# Cupin Type-2 Domain Protein: A Case Study in Helix and Loop Recognition

The target is a cupin type-2 domain-containing protein from Flavobacteriales.

Target sequence: MIKSMISICTALLLSVTIQAQEYFNLNVLKNAAPDHNVNVHSLCSDSYESSYIIWVQDSVKPHYHAEHTELVYVLEGKGRFFIGDTSYLIKPGDYLRIPQGKIHSFKNNTENEVKVISIQTPEFKGKDRIWVEKQE

Starting binder: QKLKSVELDGKTFYYDVKEGSNKVVKQILKYVYGEDFDQDFVMSLIMDGPVDPNNVENNEEFKEDLKELYKKIKTKKFKKSVKRYLKAKKKLQ

Here is the predicted structure of the unmutated complex.
Amino acid sequence: MIKSMISICTALLLSVTIQAQEYFNLNVLKNAAPDHNVNVHSLCSDSYESSYIIWVQDSVKPHYHAEHTELVYVLEGKGRFFIGDTSYLIKPGDYLRIPQGKIHSFKNNTENEVKVISIQTPEFKGKDRIWVEKQE
Amino acid sequence: QKLKSVELDGKTFYYDVKEGSNKVVKQILKYVYGEDFDQDFVMSLIMDGPVDPNNVENNEEFKEDLKELYKKIKTKKFKKSVKRYLKAKKKLQ
């Protein structure tokens, strides 16, 4: 004669819908790699745009995007942003539009990191960054 | 299409010029750390150097870039920074 009671433990499974890709508070995003010169954090991406937060300690080398317009908005920090033959001292609140094919670079001449949102249009698949070859 | 190669500490890595630099950089990172790094980490590393993605069409320059990258990511300093990065990412989960 088997005396066993089957305990039925009913676990309530909550369906968690992943919401997220439409709303970000950029101010609370922290740099996970402050001892690296550049840290890129993906926000969202579809066929029309890709958005990133980028932290820069020192510099970004000259490059261009052959098939993208890049939009940059400065959230924190200061530095000198080069676009073509012109440069700008950038600060929080500054917006830069970098046309397709335009050579650009950045130098941080301060001790504080720079934080920007970077929006590439259309979708950035990780390949359309072309570094400028320099004669030495 | 003929694959190109680089040898790092007796290990051969293959790359295709048409695929760019990201894939072989990711393979090298996986070899050193045993981890699959996401595209954000790979993009961050390439943006900082020493790998110049334009050099992928110039095999000898690109091999030197990959050797410099390999030297960088094996340093004690860089390994500590990767450990901190992975720890910080876990806290964001």

Both the structures and the outcomes described here are computed, not measured: each effect is read from a predicted complex and judged at its binding interface.

## Polar and aromatic contacts of helices 2 and 4

Round 1 makes three edits to the starting design, which is the first reference: glutamate in place of Gln39, isoleucine in place of Asp40 and threonine in place of Arg84. The set is predicted to be strongly harmful, and the reference stays as it was. In the reference, the binder's Asp40, on helix 2, packs against target Val40, His41 and Ser42 and hydrogen-bonds to Ser42, both side chain and backbone. Arg84, on helix 4, forms a salt bridge with target Asp35, while Gln39 only grazes Lys125 and Gly126. The edited complex is not predicted reliably enough to read new contacts. A likely factor is that neither isoleucine nor threonine carries the charge it replaces.

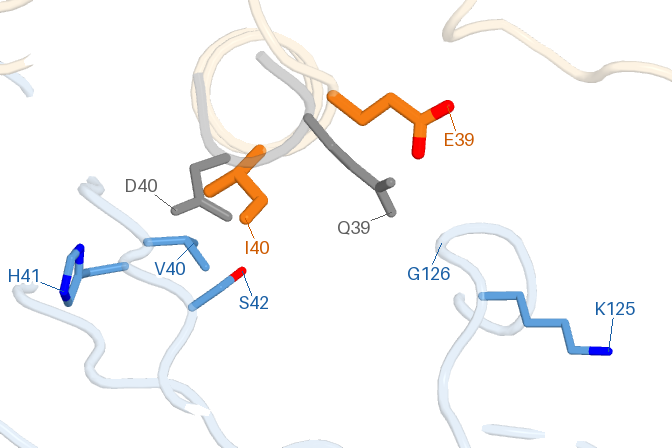
Isoleucine in place of Asp40 and glutamate in place of Gln39, laid onto the earlier design's pose, with the old side chains gray, the new ones orange and target residues Val40, His41, Ser42, Lys125 and Gly126 blue. Each close-up shows one of several predicted models, with close polar atoms joined by dashes; only those that persist from model to model count as bonds in the text.

Round 2 places tyrosine at Glu19, histidine at Phe41 and tyrosine at Met47. Predicted affinity decreases sharply, and none of the edits is kept. The binder's Met47, on helix 2, lies against target Val38, Val60 and Arg129; Phe41, on the same helix, packs on His36; Glu19, in a loop, is only close to Lys127. No dependable arrangement is predicted for the variant, so the cause cannot be assigned. Tyrosine is bulkier and more rigid than methionine, which may make it a poor fit at position 47.

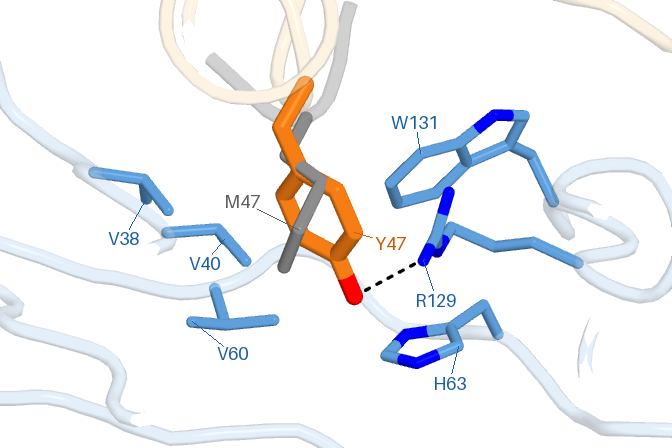
Tyrosine in place of Met47, near target residues Val38, Val40, Val60, His63, Arg129 and Trp131.

Round 3 tries isoleucine in place of Pro53, isoleucine in place of Arg84 and lysine in place of Tyr85. This combination is also predicted to be harmful by a wide margin, leaving the reference unchanged. Pro53, in a binder loop, packs on target Trp131. On helix 4, Arg84 pairs with Asp35 and Tyr85 rests on Ala32. The new contacts cannot be read with confidence. Isoleucine has no charge with which to replace the salt bridge to Asp35, a probable part of the loss.

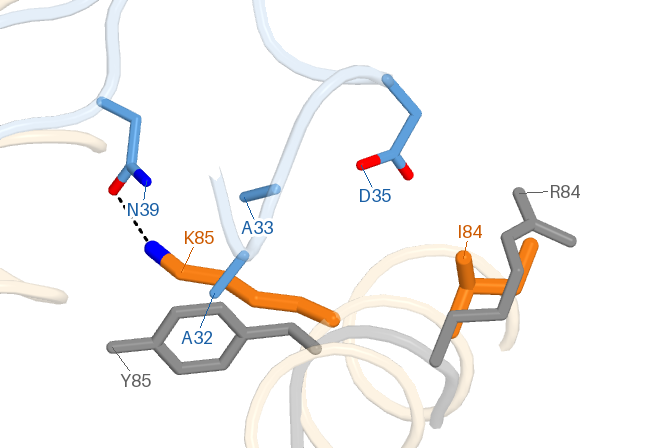
Lysine in place of Tyr85 and isoleucine in place of Arg84, near target residues Ala32, Ala33, Asp35 and Asn39.

## Helix 2 along target residues Val38 to Ser42

Round 4 combines glutamate in place of Asp40, leucine in place of Met47, leucine in place of Gly49 and phenylalanine in place of Tyr85. Although several of these swaps look conservative, predicted affinity decreases greatly and the reference is retained. Before the edits, Asp40 bonds to target Ser42, Met47 packs on Val38, Val60 and Arg129, and Tyr85 packs on Ala32; Gly49 has no steady contact. The variant gives no trustworthy pose. Glutamate keeps aspartate's charge but is longer, so it may not fit the same place beside Ser42.

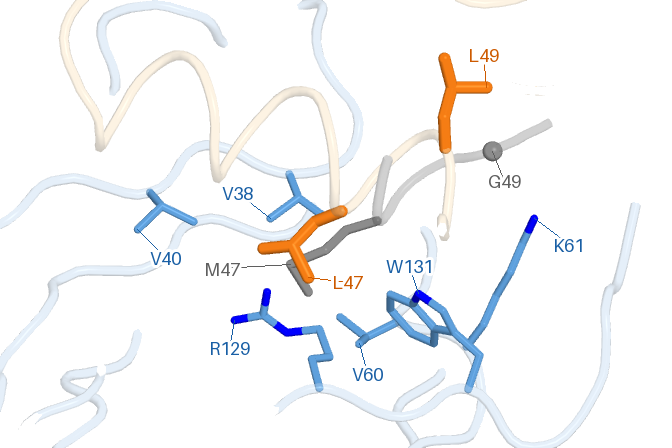
Leucine in place of Met47 and leucine in place of Gly49, near target residues Val38, Val40, Val60, Lys61, Arg129 and Trp131.

Round 5 puts leucine at Gln39, tyrosine at Ser44 and valine at Tyr85. The prediction is again strongly unfavorable, and nothing is carried forward. Ser44, on helix 2, hydrogen-bonds to the backbone of target Val40, Gln39 has only a slight contact with Lys125 and Gly126, and Tyr85 packs on Ala32. What replaces these contacts is unclear, because the complex is not confidently predicted. Tyrosine brings a large aromatic ring where the small serine sat, and crowding is one plausible explanation.

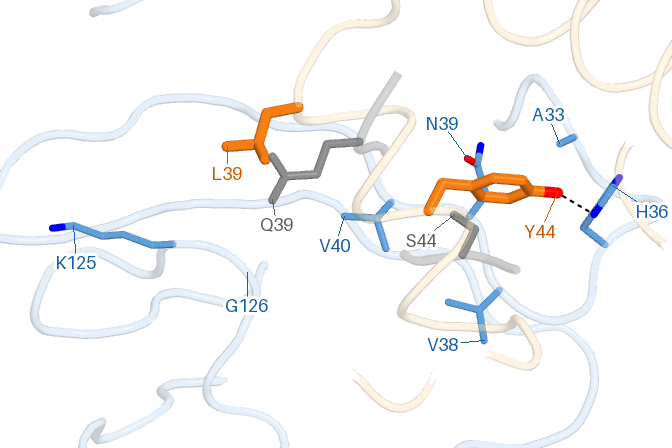
Tyrosine in place of Ser44 and leucine in place of Gln39, near target residues Ala33, His36, Val38, Asn39, Val40, Lys125 and Gly126.

Round 6 introduces aspartate in place of Glu19, asparagine in place of Asp48 and serine in place of Pro53. Together they are predicted to be helpful, and all three join the reference. At the end of helix 2, Asp48 had packed on target Asn37 and hydrogen-bonded to it; Asn48 instead packs on Val38 and bonds to its backbone. Ser53 keeps only light contact with Arg129 and Trp131, where proline had packed on Trp131. Asp19 loses a faint touch on Lys127, and Met47 no longer packs on Val60. The new bond at Val38 may contribute, since asparagine is polar without aspartate's charge, but the three edits are not separated.

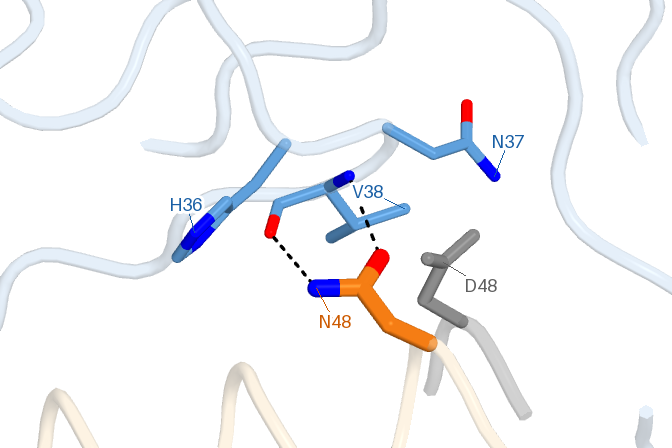
Asparagine in place of Asp48, near target residues His36, Asn37 and Val38.

## Loops near Lys127 and Trp131

Round 7 adds glutamate in place of Lys18, isoleucine in place of Val25, aspartate in place of Asn54 and glutamine in place of Leu92. Predicted affinity increases, and the four edits enter the reference. Residue 18, in a loop, keeps its backbone hydrogen bond to target Lys127, and residue 25 has no steady contact either way. Asp54 still packs on Ile130 but gives up Asn54's packing on Trp131 and hydrogen bond to its backbone; Asp52 also stops packing on Gln135. At the far end of helix 4, Gln92 gains a hydrogen bond to the backbone of Lys30, which leucine's nonpolar side chain could not make. That may help, though the gain belongs to the set.

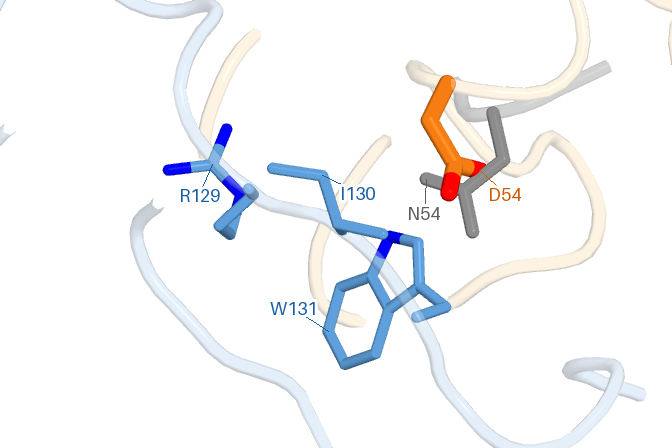
Aspartate in place of Asn54, near target residues Arg129, Ile130 and Trp131.

Round 8 substitutes alanine for Gln39, alanine for Met47 and aspartate for Pro50. The trio is predicted to be highly harmful, and the reference stands. Here the pose remains readable. Met47 had packed on target Val38, Arg129 and Trp131; Ala47 merely skims them and Val40. Positions 39 and 50 have no steady contact before or after, while Glu18 loses its backbone bond to Lys127. Alanine's much smaller side chain probably leaves too little packing at position 47.

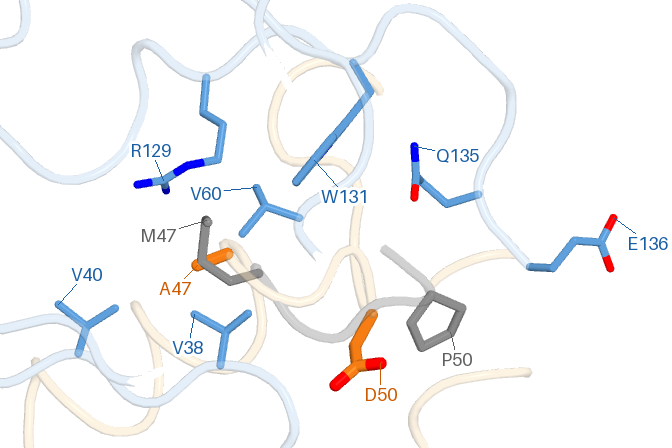
Alanine in place of Met47 and aspartate in place of Pro50, near target residues Val38, Val40, Val60, Arg129, Trp131, Gln135 and Glu136.

Round 9 brings in tryptophan in place of Glu18, phenylalanine in place of Asp52, glutamine in place of Arg84 and arginine in place of Tyr85. Predicted affinity falls steeply, so the reference does not change. In it, Glu18 bonds to target Lys127 through its own backbone, Asp52 packs on Trp131, Arg84 pairs with Asp35, and Tyr85 packs on Ala32. The variant's contacts are too uncertain to describe. Glutamine is polar but uncharged, so loss of the Asp35 salt bridge is a reasonable suspect among four simultaneous edits.

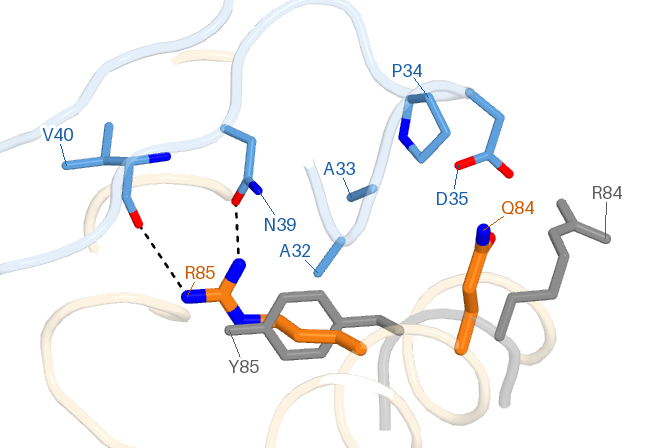
Arginine in place of Tyr85 and glutamine in place of Arg84, near target residues Ala32, Ala33, Pro34, Asp35, Asn39 and Val40.

## Helices 2 and 4 around Asp35 and His36

Round 10 tests valine in place of Ser44, leucine in place of Arg84 and aspartate in place of Gln92. The outcome is predicted to be much worse, and the reference is kept. Ser44's hydrogen bonds to target Asn39 and the backbone of Val40 give way to Val44 packing on His36 and Asn39. Leu84 loses the Asp35 salt bridge and lightly touches Ala32; Asp92 loses the bond to Lys30, and Lys89 stops packing on Ala32. New hydrogen bonds from Asn48 to the Asn37 backbone and from Ser81 to Asp35 do not offset the damage. The missing charge at position 84 is a likely contributor.

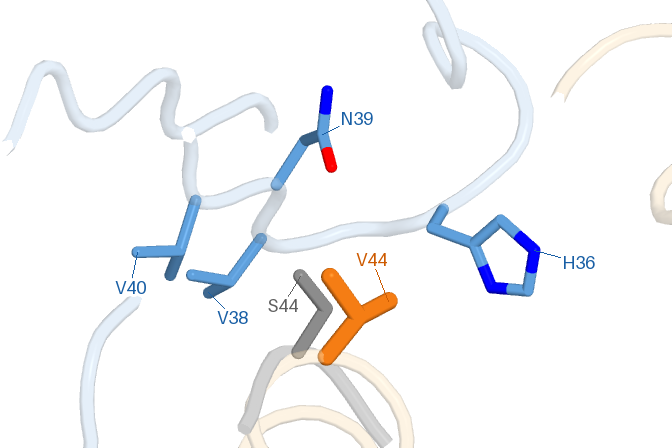
Valine in place of Ser44, near target residues His36, Val38, Asn39 and Val40.

Round 11 installs histidine in place of Phe41, isoleucine in place of Met47, histidine in place of Asp52 and asparagine in place of Asp54. It is predicted to be harmful to a large degree, and the reference is untouched. Phe41 now has little contact with target His36, but Met47 packs on Val38, Arg129 and Trp131, Asp52 on Trp131 and Asp54 on Ile130. None of the replacements can be placed reliably. Isoleucine's shorter side chain may not fill methionine's place, but the other edits could equally matter.

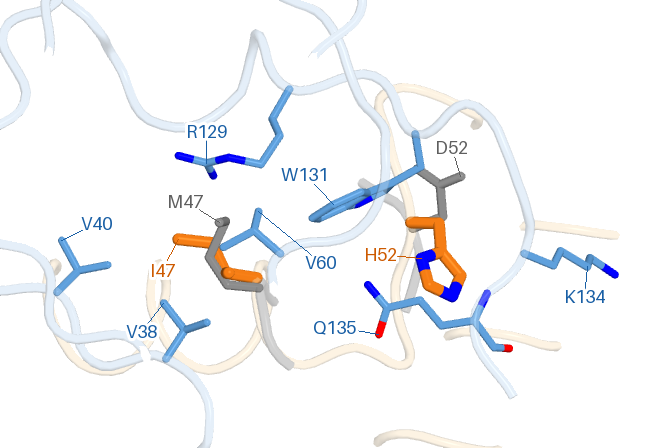
Isoleucine in place of Met47 and histidine in place of Asp52, near target residues Val38, Val40, Val60, Arg129, Trp131, Lys134 and Gln135.

Round 12 exchanges Ser53 for alanine, Asp65 for lysine and Tyr85 for asparagine. The set is predicted to be harmless, with affinity about level, and the reference remains in place. Ala53 loses serine's hydrogen bond to the backbone of target Arg129, and residue 65 has no steady contact in either form. Asn85 packs on Ala32 and Ala33 and hydrogen-bonds to Asp35. Elsewhere, Ser81 gains a bond to Asp35 but stops packing on His36, Lys89 loses its bond to His41, and Asp54 shifts from Ile130 to Lys127. Gains and losses may roughly cancel.

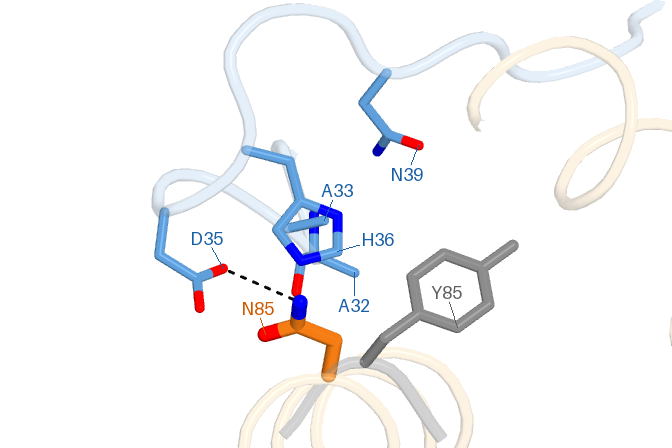
Asparagine in place of Tyr85, near target residues Ala32, Ala33, Asp35, His36 and Asn39.

Round 13 features histidine in place of Asn22, threonine in place of Phe41, tyrosine in place of Ile46 and histidine in place of Pro50. Predicted affinity decreases by a large amount, and the reference holds. Asn22, on helix 1, hydrogen-bonds to the backbone of target Gly126. Phe41 lies near His36 and Ile46 near Arg129 and Trp131, both only lightly, and Pro50 has no steady contact. The new complex is not resolved with confidence. Tyrosine's bulk at position 46 may be disruptive, but nothing here isolates it.

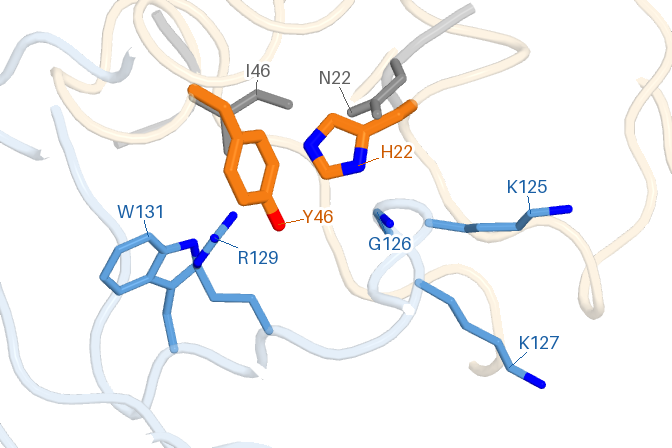
Tyrosine in place of Ile46 and histidine in place of Asn22, near target residues Lys125, Gly126, Lys127, Arg129 and Trp131.

## Position 44 beside His36 and Asn39

Round 14 sets leucine in place of Ser44, methionine in place of Ile46 and leucine in place of Pro50. The combination is predicted to be helpful, and all three edits are carried forward. Leu44 trades serine's hydrogen bonds to target Asn39 and the Val40 backbone for packing on His36 and Asn39. Met46 makes only slight contact, with Gly126 and Trp131, and Leu50 makes none that is steady. Met43 gains packing on Val40, while Asn48 and Ser81 gain hydrogen bonds to the Asn37 backbone and to Asp35. Asp52 no longer packs on Trp131, nor Ser81 on His36. Leucine's larger nonpolar surface may favor the helix 2 contact.

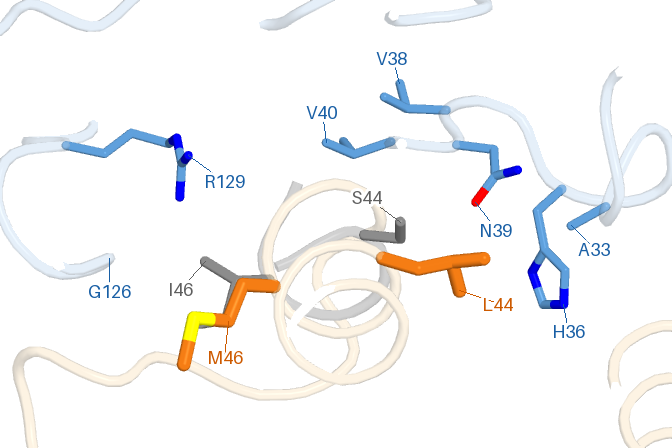
Leucine in place of Ser44 and methionine in place of Ile46, near target residues Ala33, His36, Val38, Asn39, Val40, Gly126 and Arg129.

Round 15 applies aspartate in place of Glu18, isoleucine in place of Leu44 and lysine in place of Arg84. Subtle as they look, these edits are predicted to be severely harmful, and the reference is preserved. Asp18 touches target Lys127 as lightly as glutamate did, and Lys84 keeps the salt bridge with Asp35. Ile44 packs on Asn39 and Val40 rather than His36 and Asn39, and Ser81 loses its bond to Asp35. These modest changes do not fully explain so large a drop.

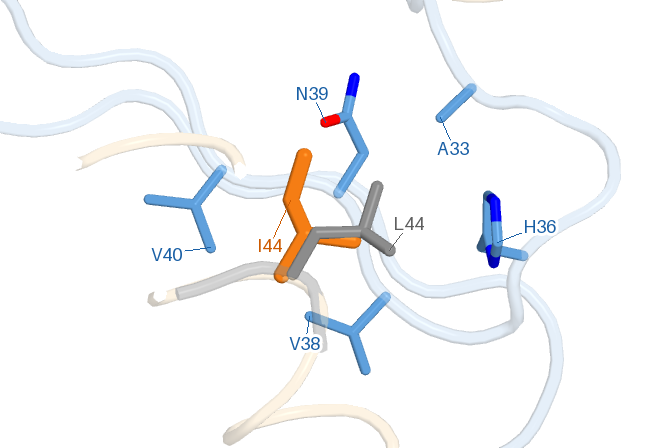
Isoleucine in place of Leu44, near target residues Ala33, His36, Val38, Asn39 and Val40.

Round 16 inserts arginine in place of Leu44, histidine in place of Asn48, histidine in place of Ser81 and glutamate in place of Gln92. A large loss of affinity is predicted, and no edit is adopted. The reference has Leu44 packed on target His36 and Asn39, Asn48 bonded to the backbones of Asn37 and Val38, Ser81 bonded to Asp35 and His36, and Gln92 bonded to the Lys30 backbone. No dependable contacts replace them. Arginine puts a charge where a nonpolar side chain had packed, one possible source of trouble.

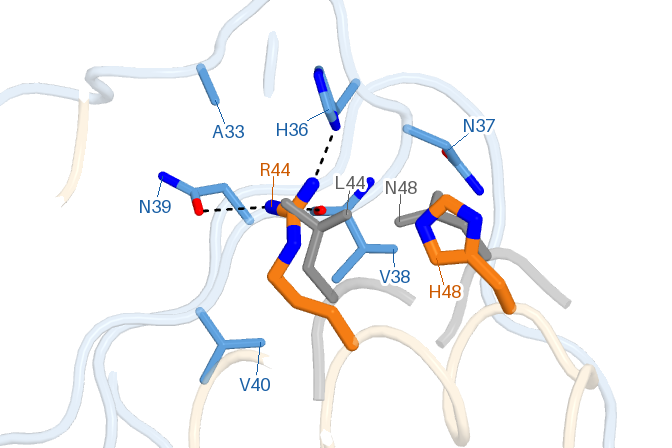
Arginine in place of Leu44 and histidine in place of Asn48, near target residues Ala33, His36, Asn37, Val38, Asn39 and Val40.

Round 17 returns serine to position 44 in place of leucine, with isoleucine in place of Val51 and glutamine in place of Glu61. It is predicted to be plainly harmful, and the reference is unchanged. Ser44 recovers its hydrogen bonds to target Asn39 and the Val40 backbone but loses the packing on His36. Met43 releases Val40, Met47 exchanges Trp131 for Val60, and Asn48 loses its bond to the Asn37 backbone. Residues 51 and 61 have no steady contact in either form, so position 44 is the likeliest source, with leucine's nonpolar packing apparently worth more than serine's bonds.

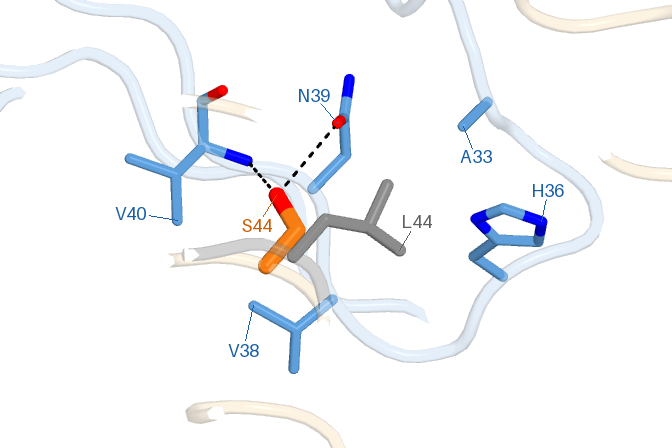
Serine in place of Leu44, near target residues Ala33, His36, Val38, Asn39 and Val40.

## The assembled interface

The best design is the reference set in round 14, combining the edits of rounds 6, 7 and 14. It is predicted to bind far better than the starting design.

Final binder: QKLKSVELDGKTFYYDVEDGSNKVIKQILKYVYGEDFDQDFVMLLMMNGLVDSDNVENNEEFKEDLKELYKKIKTKKFKKSVKRYLKAKKKQQ

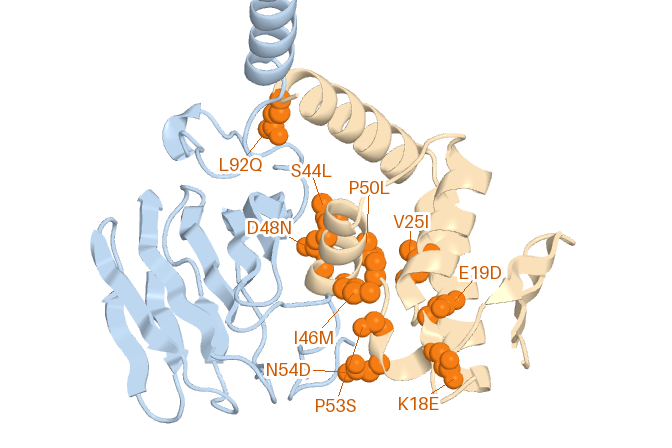
The whole final complex, with the target pale blue, the binder pale orange and the side chains that differ from the start shown as orange spheres.

## What this target wants from a binder

The predictions favor a binder whose helices 2 and 4 carry most of the interface. On helix 2, keep aspartate at position 40 for target Ser42: isoleucine and glutamate both appear in strongly harmful sets. Keep methionine at 47 to pack on Val38, Arg129 and Trp131; tyrosine, leucine, isoleucine and alanine all accompany large losses, with alanine the clearest case. Leucine is the best-supported choice at 44, beside His36 and Asn39. Asparagine suits 48, where it reaches the backbones of Asn37 and Val38.

On helix 4, arginine at 84 is the safest partner for Asp35. Every uncharged replacement falls in a harmful set, and so does lysine, even with its salt bridge intact. Serine at 81 and glutamine at 92 add useful polar contacts with Asp35, His36 and the Lys30 backbone. Position 85 is more forgiving: asparagine is tolerated there, although lysine, arginine, phenylalanine and valine appear only in harmful sets.

The loop facing Trp131 needs less than its early contacts suggest, since predicted affinity rises even as packing there shrinks. What to avoid is loss of charge at 40 or 84, a small side chain at 47, and bulk or charge at 44. Most edits were tried in groups, so these are leanings rather than rules for single residues.